Side-chain substitutions at a nanobody interface with a NifU family protein

The target was a SUF system NifU family Fe-S cluster assembly protein from Candidatus Woesearchaeota. Its site was a largely helical surface, mixing acidic and hydrophobic side chains, where the N-terminal helix lay alongside later helices and their adjoining loops.

Target sequence: MDELYREVLLDHYKNPHNKGIILKPNIHKEDSNPLCGDMVEIFIRLKGEKIENITFEGKGCVISQTSASILTDELKGKTLKDVQNMTREDLLDLIGLQLTPTRVKCAMLPLSAIKKGIIDYEAKK

Starting nanobody sequence: QVQLVESGGGLVQAGGSLRLSCTASGRTIDTYAIAWFRQAPGKEREFLATVTSSGRFTYYMDSVKGRFTISRDKGKNTVYLQMDSLKPEDTAVYYCTARESSDPSTVYWGQGTQVTVSS

Predicted starting complex, target first:
């Protein structure tokens, strides 16, 4: 029943949640996936250790853009620790599709970018 | 095989609340992501919400976000859908589904429970 979730994924792609920029973010990270050519740019505003707002920009396949849209919805209000503890399995559970290994890398790009951004932020504190 | 049984449906006035339960029988749902769907008369089935197998993350469609809360109790092999601020347009048969993280192409469906919201 992969197609049941496919309609949800296409809706997120056509109507992405939280697409945009944040001026003067606490965390700003750009990343890309050379295997599929996708790019993502992540912007996070923090209040303490909690994500007050999170947005993304980017180009890519349906999978990477939908992943970013789903993630930015769920991660609002989470702590940076919650995000670092989010696993590949957690993300794939939210997406709900069986993906080829290449498509899994596309799906993981936004989460990887967010985690790298958090690492960079923590290194500068 | 996983067998899912929904319960907690019924008749409720607009503005009211219901809590639906989805209990797995014969097998633990510890490795399953659980999702809720509904189907109103004459409409296609609609995805509502999911909770990850870990229980740490959830996703909600905009139509129910802020009103519905999905949660899991692994000790009782059960997932809940708390439905608040119910509206007549929430009237539908509600289904839970189970999808294993390692094999998401296989989806198990419950038989459904009726929710009727009167105006």

All structures and binding outcomes described here were computed, and none was measured.

In the starting design, the binder's CDR2 lay against target residues E74, D90, D93 and L94, and its CDR3 reached the target loop from G96 to Q98. The binder's framework aromatics F37, F47 and W109 covered target L4, Y5 and V8. This design served as the initial running best.

1. R99N scored far below the running best. Binder R99, in CDR3, had rested against target Y5 and G96, whereas the variant could not be placed reliably on the target. Asparagine was probably too short to span the gap between the target's first helix and that loop, and it also removed a positive charge near an acidic surface.

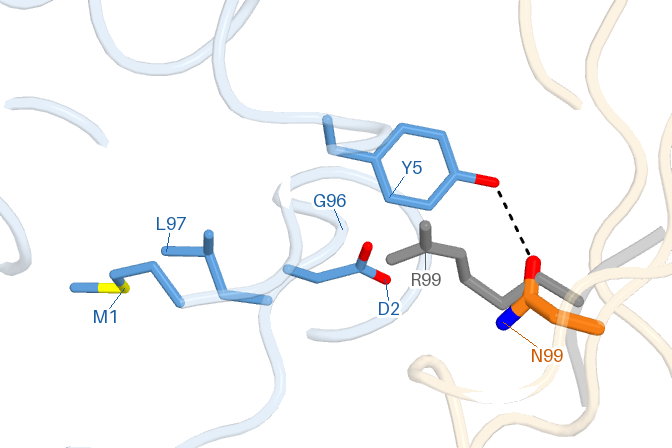
R99N near target D2, Y5 and G96, with the old side chain in gray, the new one in orange and target residues in blue. Throughout, dashed lines are the polar contacts of just the one model drawn; the text counts only contacts that most of the models share.

2. T52K was predicted to impair binding severely. Binder T52, in CDR2, had nestled among target D90, D93 and L94, and no dependable complex emerged with lysine. A positive charge might seem suited to the aspartates, but the result suggested that a long side chain did not fit there.

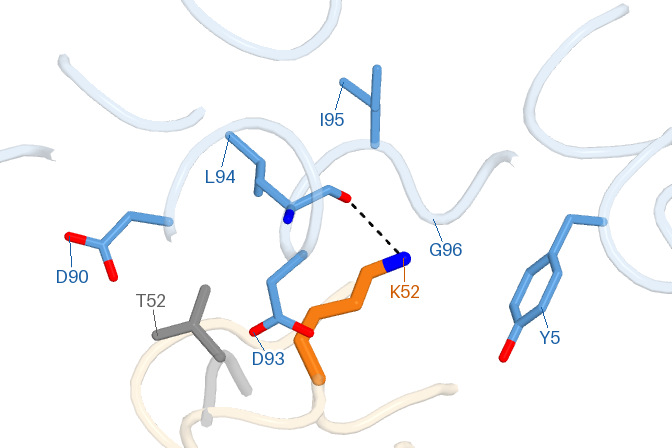
T52K beside target D90, D93 and L94.

3. With S53A/F57N/S101R, predicted binding was reduced. Binder A53 kept the backbone hydrogen bond to target D93 but lacked the one made by the serine hydroxyl. Binder N57 gained a hydrogen bond to target E74 while losing the ring's contacts with target K78 and D90. Binder R101 replaced a hydrogen bond to target D93 with a salt bridge. The losses may have outweighed these new polar contacts, although no substitution was isolated.

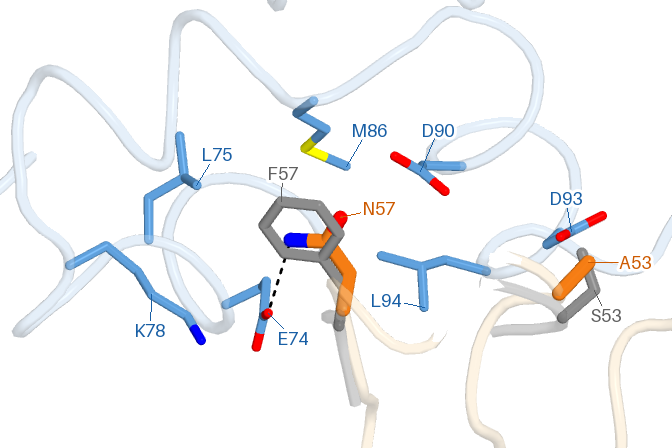
F57N and S53A with target E74, K78, M86, D93 and L94.

4. T52N scored far below the running best. The binder threonine's fit against target D90, D93 and L94 again gave way to an uncertain placement. Since even a modest polar replacement failed, the compact, beta-branched shape of threonine appeared to matter.

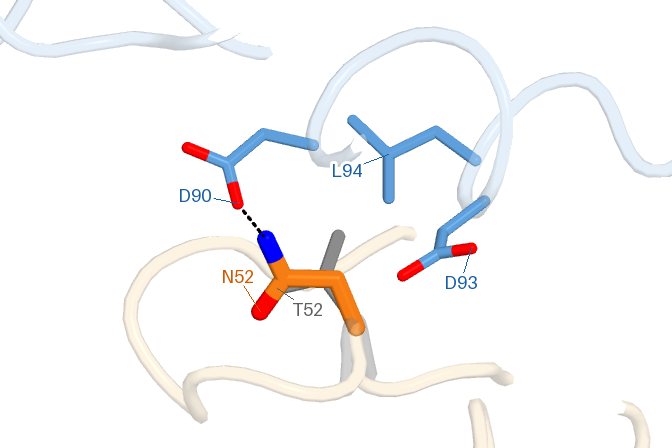
T52N among target D90, D93 and L94.

5. The S53Y/Y59Q/P104T variant was expected to be a weaker binder. Binder Y53 reached target Y5 and G96 but held target D93 only through the backbone. Binder Q59 met target L94 instead of H12 and I70, and binder T104 lost the proline's close fit to target L97 and Q98. The whole binder shifted, with its T52 and S54 leaving target D90 and hydrogen bonding to D93, so the cost could not be assigned to one position.

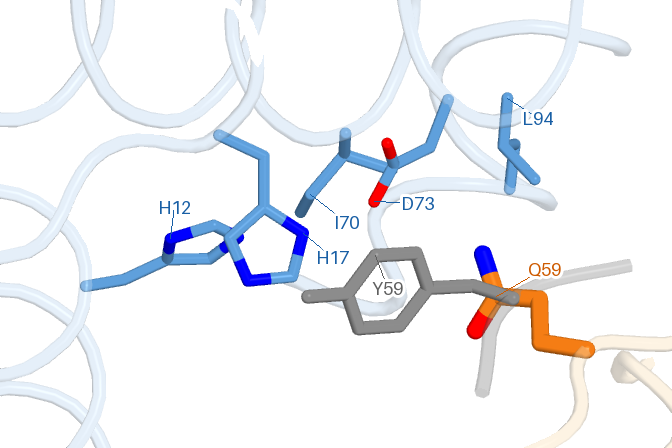
Y59Q with target H12, I70 and L94.

6. T50I/R56I/V107I left predicted binding essentially unchanged, and the starting design was retained. Binder position 50 stayed at the margin of the interface, I56 lost the arginine's salt bridge to target D90, and I107 met target D2. Elsewhere, binder T52 gained a hydrogen bond to target D90, while binder S101 lost its bond to target D93. The salt bridge was apparently either dispensable or compensated.

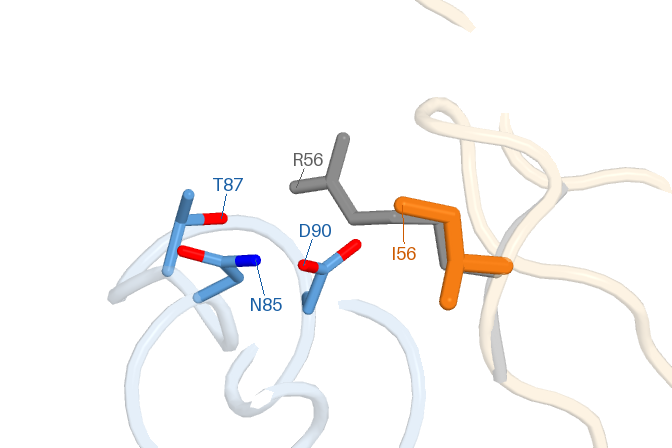
R56I near target N85, T87 and D90.

7. E100R/D103Y/V107G scored above the starting design and became the running best. Binder Y103 made a backbone hydrogen bond to target Q98, while binder R100 and G107 only grazed target Q98 and M1, respectively. Binder R45 now met target L4, and binder T97 and R99 met target M1, although R99 left target Y5 and binder P104 left target Q98. Removing acidic side chains may have suited the acidic target, and glycine may have made room for its N-terminus, but these effects were not separated.

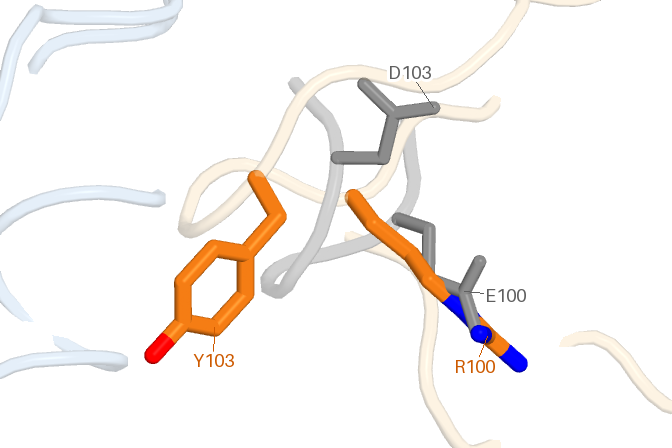
D103Y and E100R, with the old binder laid onto the new pose and no target residue near enough to draw.

8. A33R/T52Y/R99L greatly reduced predicted binding. No credible complex remained to preserve the contacts of binder A33 and T52 around target D93, or those of binder R99, which by then formed a salt bridge with target D2 and a hydrogen bond to the target G96 backbone. Leucine could supply neither polar interaction, and the other replacements probably crowded the helix.

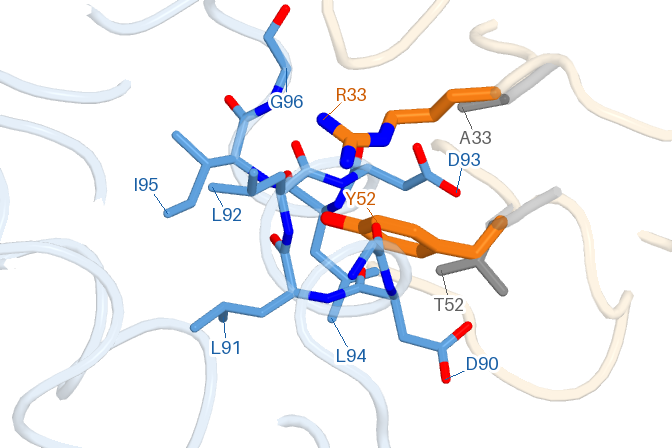
T52Y and A33R laid onto the earlier design's pose, beside target D90, D93 and L94.

9. F57H/S101F/Y103F scored far below the running best. Binder F57 had lain across target E74, K78, M86, D90 and L94, while binder S101 and the Y103 backbone had hydrogen bonded to target D93 and Q98, respectively. The variant had no trustworthy placement. Histidine may have covered the nonpolar patch poorly, or phenylalanine may have been too bulky at binder position 101.

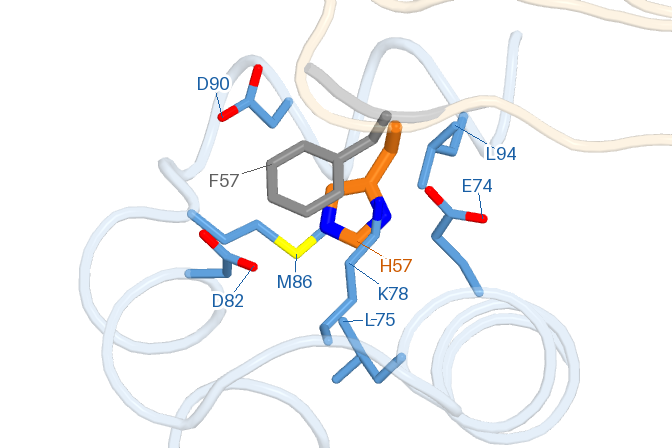
F57H laid onto the earlier design's pose, with target E74, K78, M86 and L94.

10. S101L scored about level with the running best and was not kept. The binder leucine exchanged serine's contacts with target L92 and D93 for packing along target G96, L97 and Q98, and binder Y103 lost its backbone bond to Q98. Nonpolar contact with the loop seemed able to offset the lost hydrogen bonding.

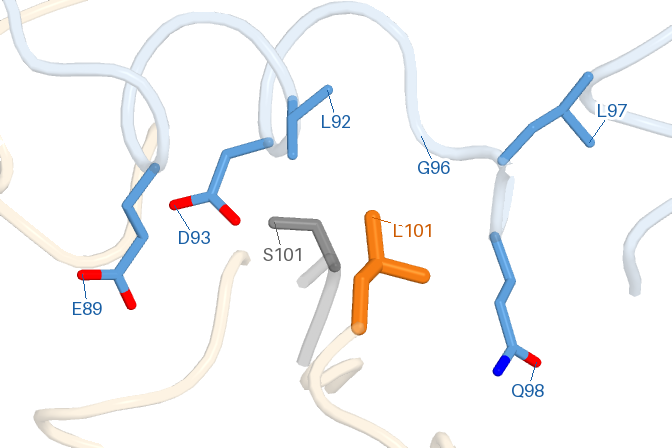
S101L with target L92, D93, G96, L97 and Q98.

11. A35T/S101T was predicted to improve binding, and both substitutions were carried forward. Binder A35, in CDR1, had scarcely reached target Y5, whereas threonine both pressed against it and hydrogen bonded to it. Binder R99 also regained target Y5 as binder F47 lost it. Binder T101 lay against target G96 and L97 instead of L92 and D93. A methyl and a hydroxyl at binder position 35 plausibly complemented the tyrosine, though this trial alone could not apportion the gain.

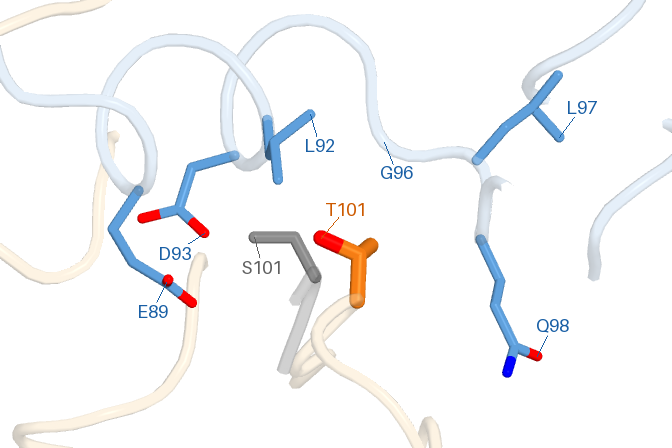
S101T beside target D93, G96 and L97.

12. With T101S/Y103D, predicted binding was about unchanged, and the running best stood. Binder S101 recovered its hydrogen bond to target D93 at the expense of contact with target G96 and L97. Binder D103 made no persistent contact, where tyrosine had brushed target Q98. The tolerance of serine pointed toward A35T as the source of the preceding gain.

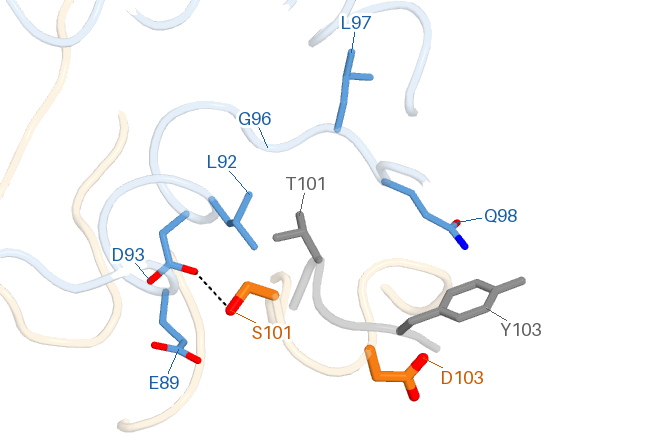
T101S and Y103D with target L92, D93, G96 and Q98.

13. Y103D alone scored about level with the running best and was not adopted. Binder D103 formed a backbone hydrogen bond to target Q98, an interaction that needs no particular side chain, while binder T101 lost contact with target L97. The tyrosine ring therefore seemed to contribute little in this background.

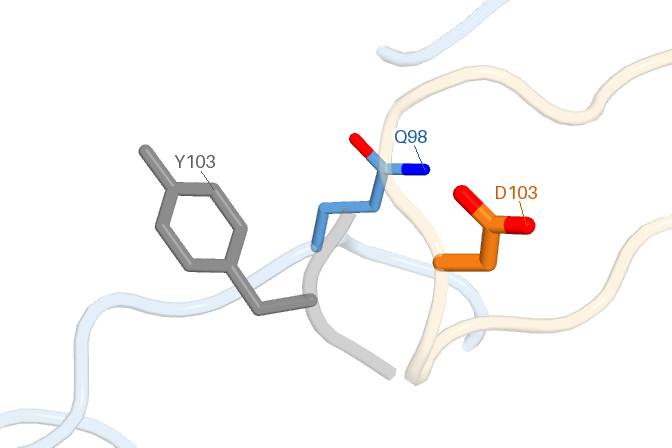
Y103D next to target Q98.

14. The R56F/Y103I variant was expected to be a much weaker binder. Binder position 56 only skimmed target E74 and K78 with either side chain, although phenylalanine lost arginine's light contact with target N85 and D90. Binder I103 made a backbone hydrogen bond to target Q98. These modest changes did not explain so large a decline.

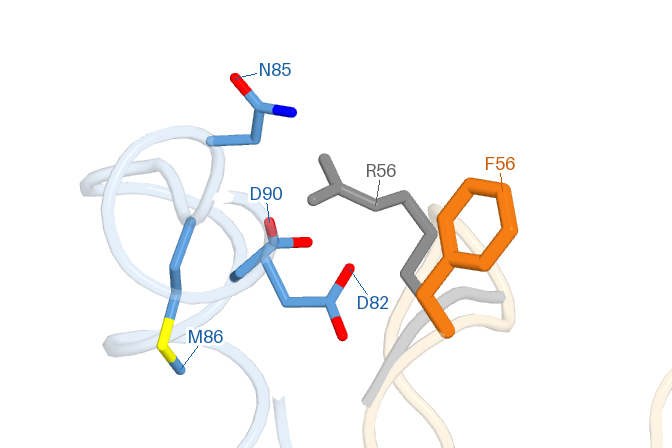
R56F near target D82, N85, M86 and D90.

15. Y59S improved predicted binding and gave the new running best. Binder Y59, in CDR2, had hydrogen bonded to target H12 and leaned on H12, I70 and D73, whereas serine made only glancing contact with target L94. Binder D62 gained a hydrogen bond to target H17. The smaller side chain may have let the neighbouring framework settle more favorably, so an apparently well-engaged residue was not necessarily a helpful one.

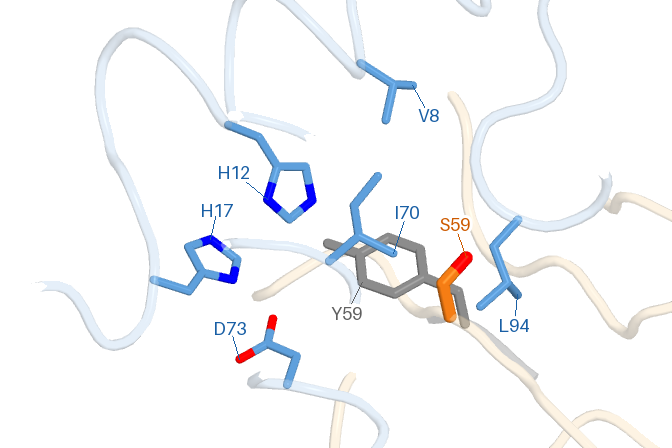
Y59S with target H12, H17, I70, D73 and L94.

16. S53E/R99K/S102G was predicted to impair binding greatly. Binder E53 lost the side-chain hydrogen bond to target D93 and brought a negative charge near it. Binder K99 preserved arginine's interactions with target D2, Y5 and G96 but not M1, and binder position 102 remained peripheral. Charge repulsion was a plausible cause, although the lysine or a more flexible CDR3 could also have contributed.

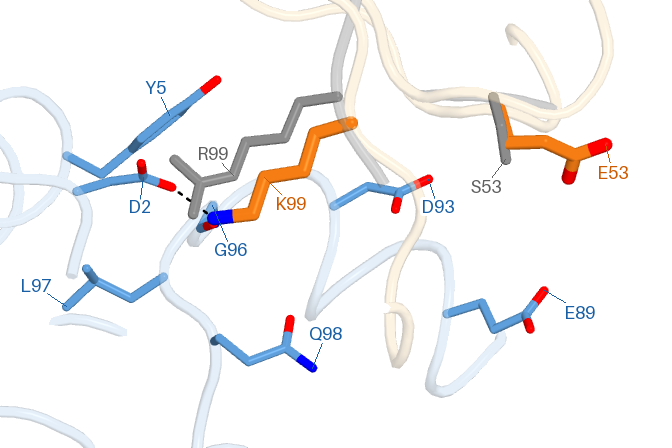
R99K and S53E with target D2, Y5, D93 and G96.

17. S59Y/Y103D/G107V scored below the running best. Binder Y59 regained target H12 and I70, binder D103 and V107 made no lasting contacts, and binder T97 and R99 lost target M1. The decline agreed with the isolated benefit of serine at binder position 59. The loss of M1 also fitted the idea that binder G107 made room for the target's N-terminus, without proving it.

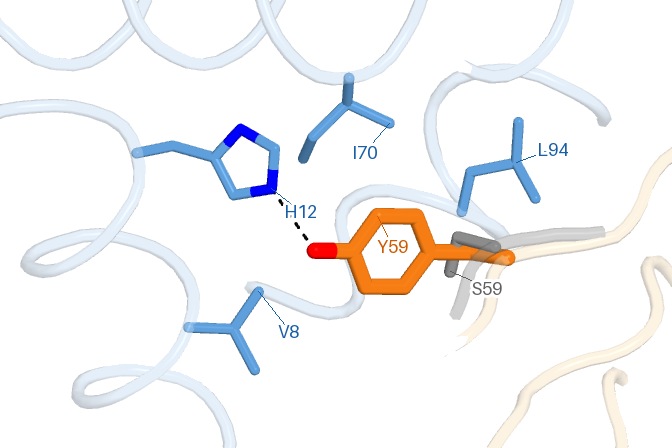
S59Y beside target V8, H12 and I70.

18. With F57N/T101H, predicted binding was sharply reduced. As in trial 3, binder N57 hydrogen bonded to target E74 but no longer reached target K78 or D90. Binder H101 lay against target L92, D93 and G96 and left L97, while binder R99 lost target Y5. Every variant lacking F57 had fared poorly, suggesting a need for its broad nonpolar ring, but each also carried a large residue at binder position 101.

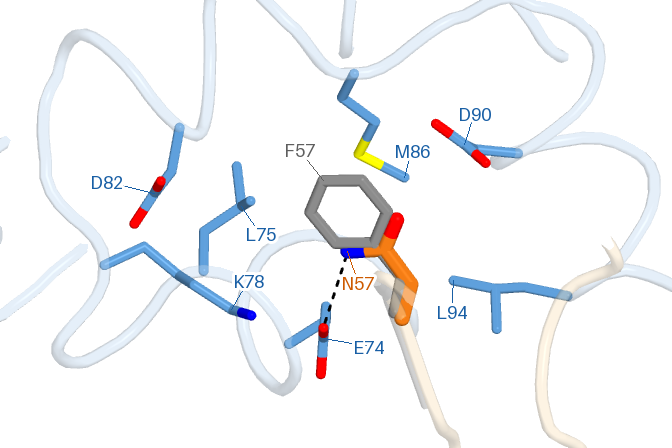
F57N among target E74, K78, M86, D90 and L94.

The best design overall came from trial 15. It carried A35T/Y59S/E100R/S101T/D103Y/V107G, scored far above the starting design and had a confidently predicted interface.

Final nanobody sequence: QVQLVESGGGLVQAGGSLRLSCTASGRTIDTYAITWFRQAPGKEREFLATVTSSGRFTSYMDSVKGRFTISRDKGKNTVYLQMDSLKPEDTAVYYCTARRTSYPSTGYWGQGTQVTVSS

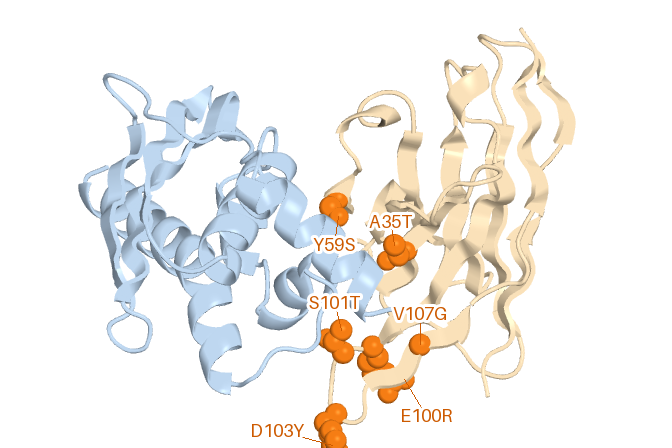
The whole final complex, with the target in pale blue, the binder in pale orange and side chains that differ from the start as orange spheres.

Around target D90, D93 and L94, the predictions favored small binder side chains: A33, a compact T52, and hydroxyls at S53 and S54 to hydrogen bond with the aspartates. Beside them, binder F57 supplied a hydrophobic ring over target M86 and L94. At the target's N-terminal helix, they favored binder T35 against Y5, surrounded by the framework aromatics, and a long, positive R99 linking target M1, D2 and Y5 to G96. Serine was preferred to tyrosine at binder position 59, while support for R100 and G107 came only from combined substitutions. Binder position 101 accepted serine, threonine or leucine, and position 103 accepted tyrosine or aspartate.

The predictions argued most directly against lysine or asparagine at binder position 52 and asparagine at 99. Less certainly, because the substitutions came in groups, they disfavored replacing binder S53 or F57, placing phenylalanine at 56, or putting arginine or an aromatic ring at 101.